Tuning a Minibinder Against a DUF1893 Protein

The target was a DUF1893 domain-containing protein from a Bacillota bacterium.

Target sequence: MENRDLALTAFALQKGYSLVLMKEGKLIAAKQGRGIRPLLELIEEDKGQLQGAYLGDKIFGRAAAFLAAYAGFAGVYARVISKPALDILRKYGIEVAFALQVPAILNREETGLCPMETLSATFNRLEEAPGKIREKLRELQQPGLVGKNGAEANNS

Starting binder: NSEEELKARLAGMTEEEQVALMERMFKDGSFDQAFDVAMYLYFKDPNHPTVQRMFRAFGEVLQKAQ

The two are predicted to dock like this:
Amino acid sequence: MENRDLALTAFALQKGYSLVLMKEGKLIAAKQGRGIRPLLELIEEDKGQLQGAYLGDKIFGRAAAFLAAYAGFAGVYARVISKPALDILRKYGIEVAFALQVPAILNREETGLCPMETLSATFNRLEEAPGKIREKLRELQQPGLVGKNGAEANNS
Amino acid sequence: NSEEELKARLAGMTEEEQVALMERMFKDGSFDQAFDVAMYLYFKDPNHPTVQRMFRAFGEVLQKAQ
């Protein structure tokens, strides 16, 4: 680890937290939860604290990389990172470390891409990412008219 | 499990006792346990100055161990 904040984020992930945010030696967020929702919530709740912070996240795909760049994070530690996510982080000069690189983030059944990986292919500008991700999360949470079949197709 | 056992033990202590335990564990090199106590205290008071100082100390120790 290249600095104390990134080292602590990696340790916290090993302790079982799914999302950890460090800035200037201070723990400013720690969350448990699956998918991209915890990270999106941090960005939506931001009071100007995210710029220059270090993020630890268990599973890190291209959509999350857009959020990290949007937020202005200085670095990311990911337990699992997709190649497209790594490319985005490097493009924006975000320091990155990881335990495992994969070609893509898969859905829970491993039958195809995670919906957020697929969605992220539509991103052209950083500012699009929070709104598009929020809209997609709403779609995945609506069990209504699709019933049993549609609920099984939801993001894991 | 050990996490629930730790939470139960901490619930029976004052905050002052919890902080002292955290600091003792860190000084003794019990970093996993010290971190668990620090997180317990963090969720009660995210801005607790002693807890935040502990996170900085954790980062410094972990960085040097790489």

All structures and binding outcomes below were predicted computationally, and none was measured.

The first variant combined Phe35→Ile and Glu60→Lys. Phe35, on binder helix 3, lay against target Leu8, Phe11, Ala12, Lys15 and Tyr17, while Glu60, on helix 4, grazed target Arg4. It ranked far worse than the starting design, which remained the incumbent. No reliable pose emerged. Isoleucine may have underfilled the ring's site, and lysine may have repelled Arg4.

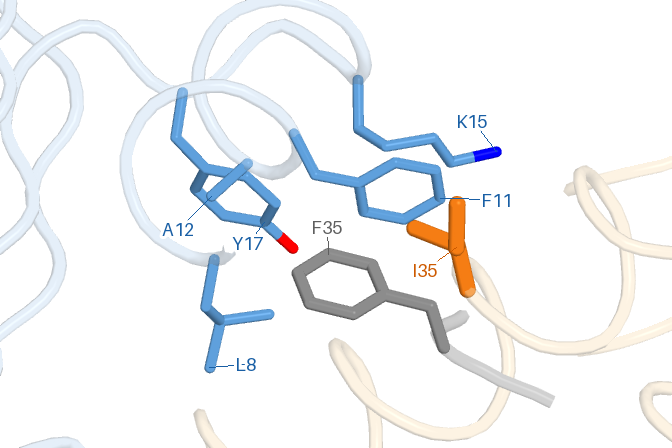
Phe35→Ile on the earlier pose, with the old side chain gray, the new orange, and target Leu8, Phe11, Ala12, Lys15 and Tyr17 blue. In every panel, a dashed line is a polar contact in that particular model; a bond that most other predictions lack is treated as absent in the text.

Next came Asp32→Tyr, Phe35→Val, Phe43→Leu and Glu60→Met. Besides the contacts just described, Asp32 brushed target Phe11 and Lys15, and Phe43 rested on target Tyr17. The predicted effect was strongly negative. The binder's placement became uncertain, perhaps because two aromatic contacts shrank together.

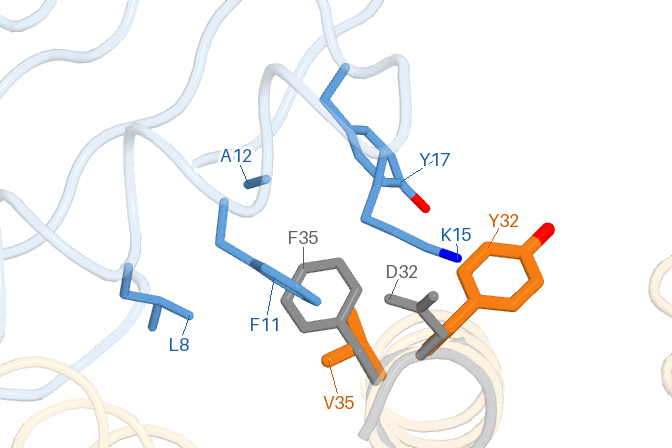
Phe35→Val and Asp32→Tyr on the earlier pose, near target Phe11, Lys15 and Tyr17.

Leu41→Ile altered a position without stable target contact and was joined by Phe55→Leu, Leu62→Lys and Gln63→Ala on helix 4. Phe55 touched target Leu8 and Leu27, Leu62 touched target Ala7, Leu8 and Phe11, and Gln63 met target Asn3 and Arg4 while hydrogen-bonding to the target's Glu2 backbone. This variant ranked better and became the incumbent. Leu55 kept both partners, Lys62 only Phe11, and Ala63 only Asn3. Elsewhere, Asp32 gained a salt bridge to target Lys15, Phe43 reached target Ala30, and Glu60 settled against target Arg4. The helices may have seated better, though no single change could be credited.

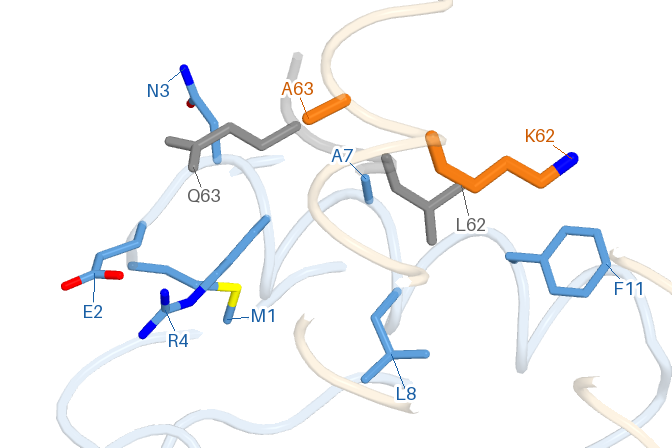
Gln63→Ala and Leu62→Lys beside target Glu2, Asn3, Arg4, Ala7, Leu8 and Phe11.

Another variant carried Asp36→Trp, Phe43→Val and Gln52→Glu. Asp36 formed a salt bridge with target Lys15, Phe43 touched target Tyr17 and Ala30, and Gln52, on helix 4, lay against target Lys26 and hydrogen-bonded to the target's Leu27 backbone. The set was predicted to be severely damaging, and gave no dependable pose. Tryptophan cannot pair charges with lysine, and glutamate lacks glutamine's hydrogen-bond donor, so either loss could have contributed.

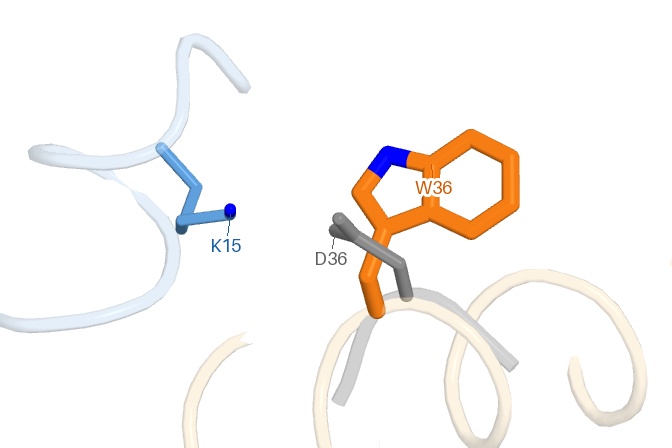
Asp36→Trp on the earlier pose, beside target Lys15.

Phe35→Leu accompanied Gly59→Tyr and Ala63→Leu. Phe35 occupied its usual site, Gly59 barely met target Arg4, Ala7 and Leu8, and Ala63 touched target Asn3. The variant ranked much worse. Its pose was unresolved, possibly because a tyrosine could not fit where glycine had faced the target helix.

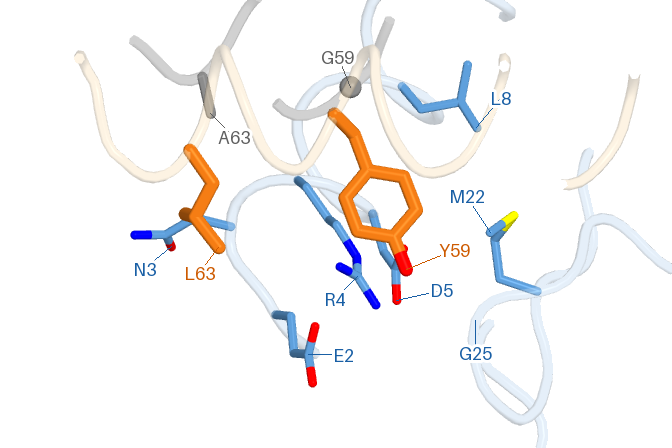
Gly59→Tyr and Ala63→Leu on the earlier pose, near target Asn3, Arg4 and Leu8.

Phe35→Trp enlarged that ring, alongside Tyr42→Arg and Asn47→Tyr. Tyr42, on helix 3, lay on target Leu27 and hydrogen-bonded to the backbone there and at Ala29; Asn47, in a loop, grazed target Lys26. The predicted effect was heavily negative. The binder shifted, with Trp35 on target Ala7, Leu8 and Phe11, and neither Arg42 nor Tyr47 in lasting contact. It had apparently lost its hold on the target strand.

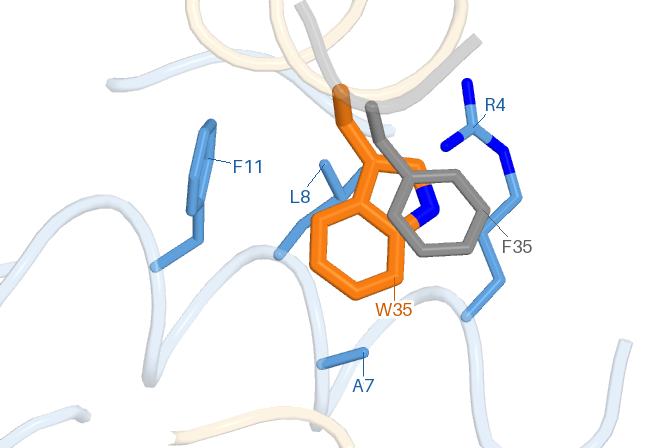
Phe35→Trp near target Arg4, Ala7, Leu8 and Phe11, with the old binder laid onto the new pose.

Asp32→Ser and Gln52→Tyr replaced the residues that bridged to target Lys15 and bonded to the target's Leu27 backbone, respectively. Together they ranked far below the incumbent. No trustworthy pose was found. Serine removed a charge, and a rigid ring probably could not reproduce glutamine's hydrogen bond.

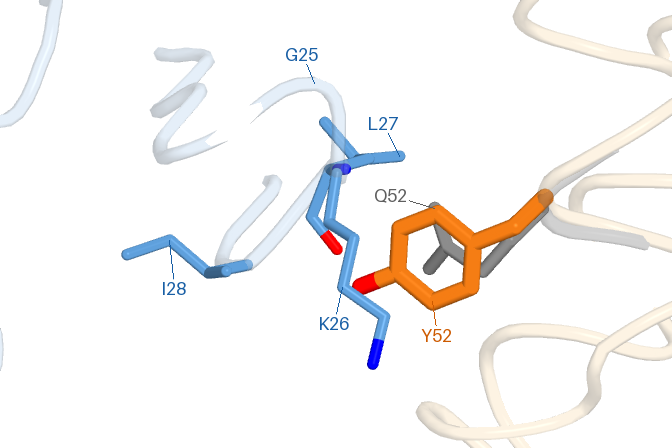
Gln52→Tyr on the earlier pose, beside target Gly25, Lys26, Leu27 and Ile28.

Asp32→Phe and Glu60→Phe replaced acids paired with target Lys15 and Arg4, while Phe35→Leu altered the ring between target Phe11 and Tyr17. The combination was predicted to be very damaging. The complex became ill-defined, plausibly because two salt bridges and an aromatic contact were removed at once.

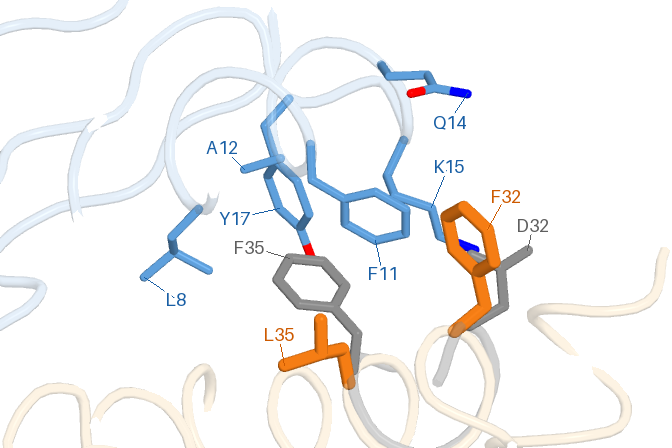
Phe35→Leu and Asp32→Phe on the earlier pose, near target Phe11, Gln14, Lys15 and Tyr17.

Phe35→Tyr added a hydroxyl to the ring beside target Phe11, and Tyr42→Leu replaced a residue bonded to the target strand. This pair ranked far worse, without a credible pose. Leucine offers no side-chain hydrogen bond, and the added hydroxyl may have been awkward to bury.

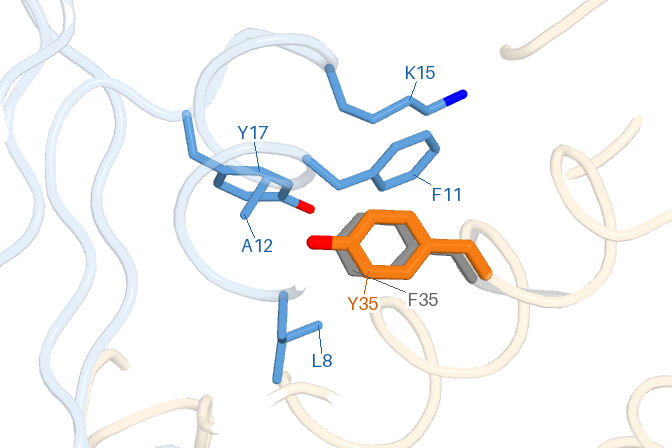
Phe35→Tyr on the earlier pose, among target Leu8, Phe11, Ala12, Lys15 and Tyr17.

Met39→Gln, Phe43→His, Leu55→Arg and Ala63→Ser made four positions more polar. Met39, on helix 3, spanned target Tyr17 and Leu27; the others touched target Tyr17 and Ala30, Leu8 and Leu27, and Asn3, respectively. The predicted effect was sharply negative. The binder moved and none of the four held a contact, suggesting that this patch needed nonpolar partners.

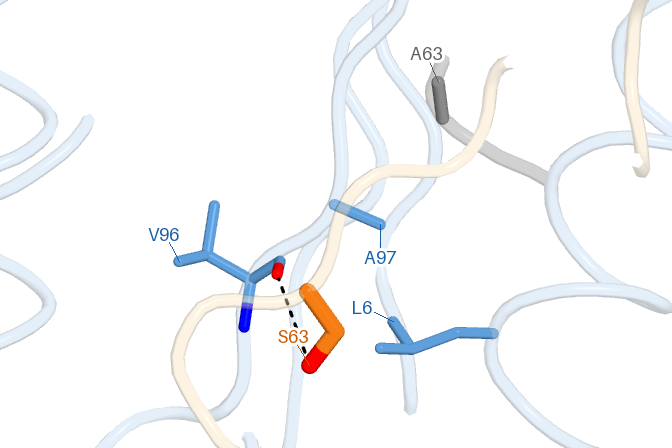
Ala63→Ser near target Leu6, Val96 and Ala97, with the old binder laid onto the new pose.

Ala8→Lys, on helix 1 and without stable target contact, was paired with Tyr42→Trp, at the residue bonded to target Leu27 and Ala29. The pair was predicted to be advantageous and was carried forward. Trp42 kept the Leu27 backbone bond, gave up the other, and spread across target Leu27, Ile28, Ala29 and Ala30. That broader coverage probably outweighed the lapse of Asp32's salt bridge, although Lys8, still not in contact, may have helped indirectly.

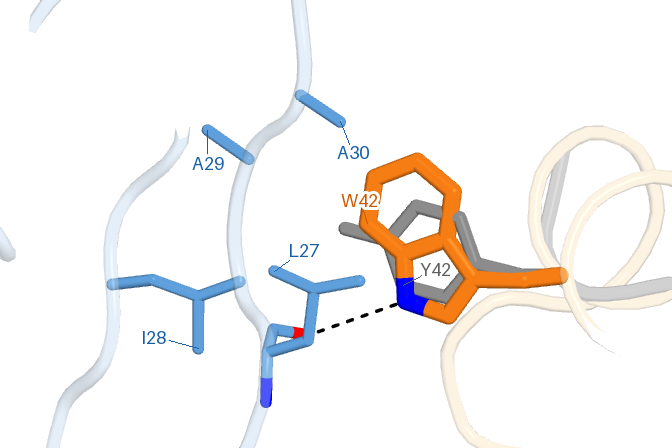
Tyr42→Trp beside target Leu27, Ile28, Ala29 and Ala30.

Phe31→Ile, Phe35→Glu, Arg56→Ile and Glu60→Gln followed. Phe31 brushed target Phe11, Phe35 lay against target Phe11, Ala12, Lys15 and Tyr17, Arg56 skimmed target Arg4, Gly25 and Lys26, and Glu60 touched target Arg4. The variant ranked much worse and could not be placed reliably. Burying a carboxylate in the largely nonpolar site of Phe35 was a likely cost.

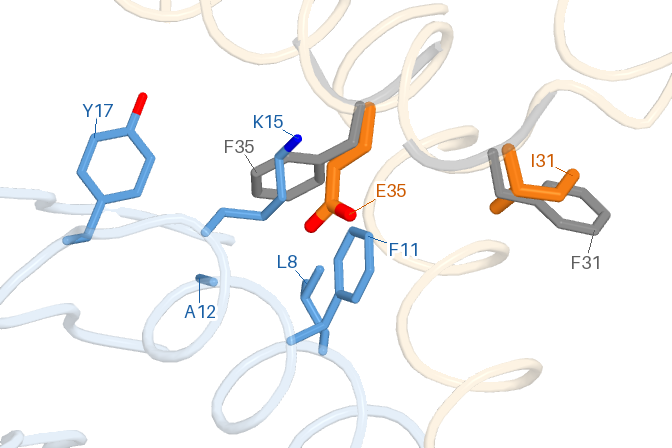
Phe35→Glu and Phe31→Ile on the earlier pose, near target Leu8, Phe11 and Tyr17.

Met25→Phe on helix 2 and Val37→Ala on helix 3 altered residues with no consistent target contact, while Phe58→Leu on helix 4 altered one that grazed target Leu8. The predicted effect was positive, making this the incumbent. None of the new residues steadily touched the target, but Asp32 regained its bridge to target Lys15 and Lys62 reached target Ala7. Repacking within the binder may have been responsible; the contacts alone did not explain it.

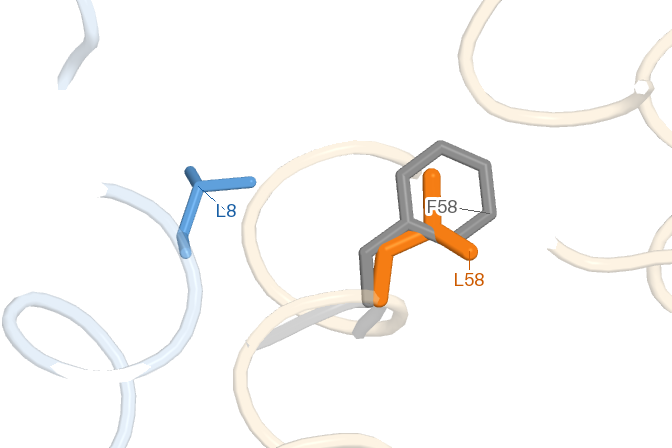
Phe58→Leu near target Leu8.

Trp42→Phe, Phe43→Leu and Lys62→Ser shrank residues that covered the target strand, target Tyr17, and target Ala7 and Phe11, respectively. The changes were predicted to be highly damaging. Phe42 lost the backbone bond and Ala30, Leu43 only skimmed Tyr17 and Ala30, and Ser62 kept only Ala7. Asp32 also left target Phe11, and Ala63 left target Asn3. The interface seemed to have thinned at both ends.

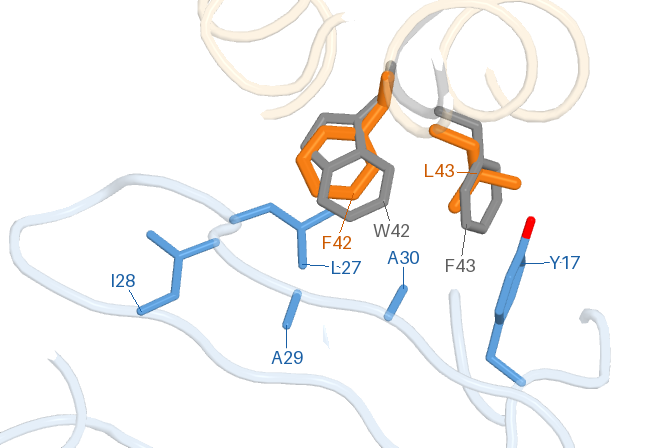
Trp42→Phe and Phe43→Leu near target Tyr17 and Leu27 through Ala30.

Phe31→Leu, Asp36→Glu, Met39→Glu and Arg56→Lys were tried together. Phe31 and Arg56 made only glancing contacts, whereas Asp36 paired with target Lys15 and Met39 lay on target Tyr17 and Leu27. The variant ranked far worse, with no convincing pose. Three changes were conservative, making the charge at nonpolar position 39 the leading suspect.

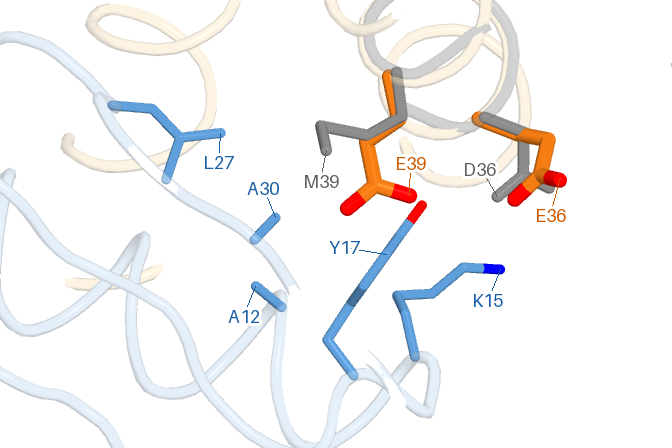
Met39→Glu and Asp36→Glu on the earlier pose, near target Lys15, Tyr17 and Leu27.

Met39→Phe and Ala63→Ile put bulkier nonpolar groups at positions facing target Tyr17 and Leu27, and target Asn3. The predicted effect was strongly negative, and the pose was doubtful. Hydrophobicity alone seemed insufficient: a stiff ring may not have fitted where methionine could bend, or isoleucine may have crowded the target.

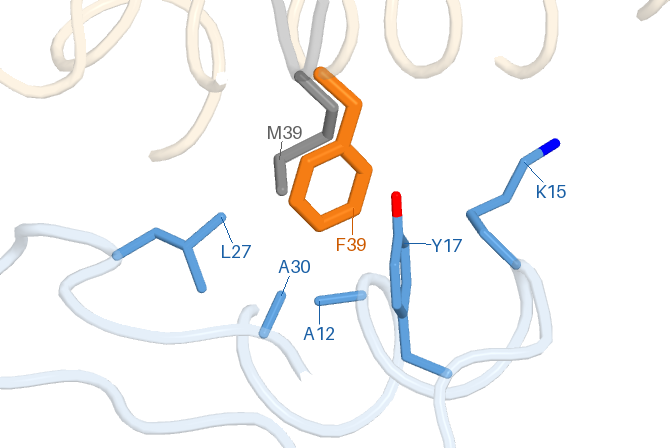
Met39→Phe near target Ala12, Lys15, Tyr17, Leu27 and Ala30.

Phe35→Tyr returned with Gly59→Ser and Lys62→Leu. Phe35 had its five original partners, Gly59 skirted the target helix, and Lys62 touched target Ala7 and Phe11. This ranked far below the incumbent. Tyr35 kept all five partners, Ser59 met target Arg4 and Leu8, and Leu62 met target Leu8 and Phe11. Ala63 gained target Arg4, but Asp32 lost target Phe11 and Leu55 lost target Leu8. These contacts did not clearly explain the drop; a buried hydroxyl or crowding at position 59 might have.

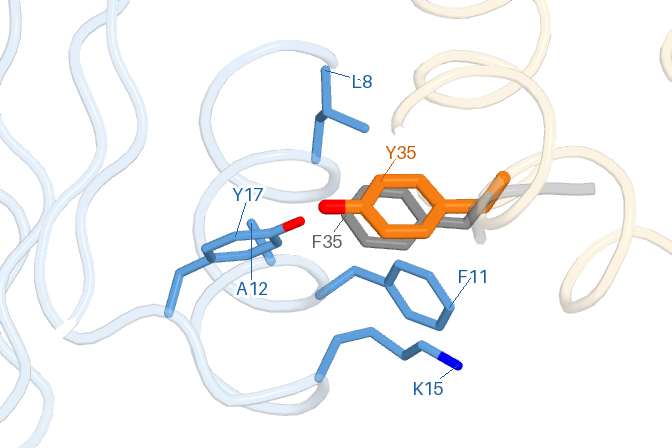
Phe35→Tyr among target Leu8, Phe11, Ala12, Lys15 and Tyr17.

Phe31→Gly, Asp32→Pro and Phe35→Glu altered neighbors that all approached target Phe11, while Gln52→Asn shortened the residue bonded to target Leu27. The set was predicted to be severely damaging. No firm pose remained. Glycine and proline probably destabilized helix 3, compounding the loss of Phe35's ring and Asp32's salt bridge.

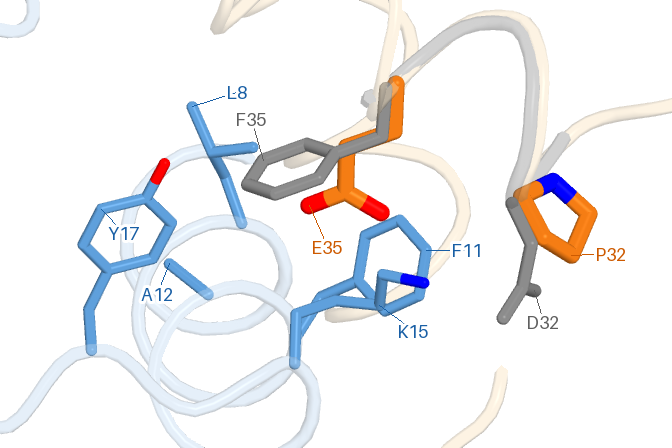
Phe35→Glu and Asp32→Pro on the earlier pose, near target Phe11, Lys15 and Tyr17.

Trp42→Tyr and Gln52→Ala replaced the two residues hydrogen-bonded to the target's Leu27 backbone. The variant ranked much worse, and its placement was uncertain. Tyrosine had served in earlier incumbents, so losing glutamine's bond probably mattered, perhaps along with the reduced strand coverage.

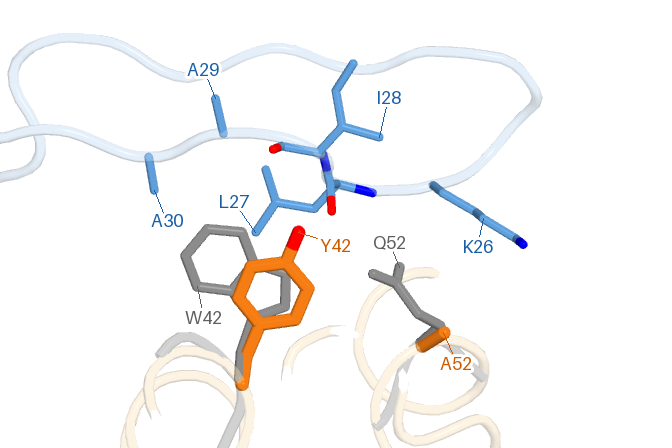
Trp42→Tyr and Gln52→Ala on the earlier pose, beside target Lys26 through Ala30.

The best design carried Ala8→Lys, Met25→Phe, Val37→Ala, Leu41→Ile, Tyr42→Trp, Phe55→Leu, Phe58→Leu, Leu62→Lys and Gln63→Ala. It ranked far better than the start, and its interface was predicted with confidence.

Final sequence: NSEEELKKRLAGMTEEEQVALMERFFKDGSFDQAFDAAMYIWFKDPNHPTVQRMLRALGEVKAKAQ

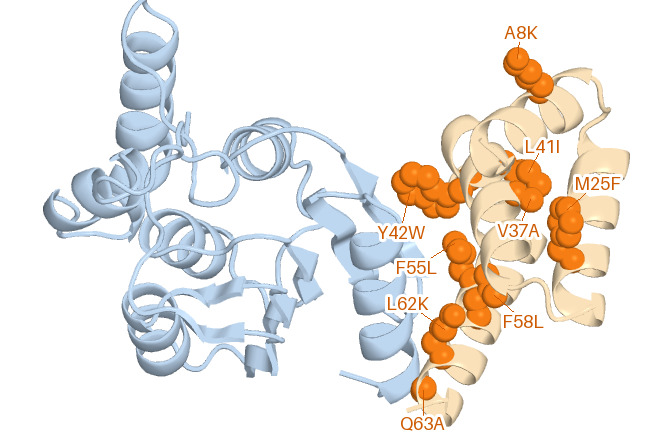
The final complex, with the target pale blue, the binder pale orange, and side chains differing from the start as orange spheres.

Although changes were never tested singly, the predictions favored a nonpolar center: Phe35 between the target helix and Tyr17, flexible Met39 and aromatic Phe43 on target Tyr17, and Leu55 across target Leu8 and Leu27. Along the target strand they favored the broad ring of Trp42, with both it and Gln52 hydrogen-bonding to the Leu27 backbone. At the rim they favored acids, Asp32 and Asp36 toward target Lys15 and Glu60 near target Arg4, along with long Lys62 over target Phe11 and small residues at 59 and 63. They argued against replacing Phe35 even with another aromatic, putting polar or charged groups in the center, sacrificing the Leu27 backbone bonds, or placing helix breakers in helix 3.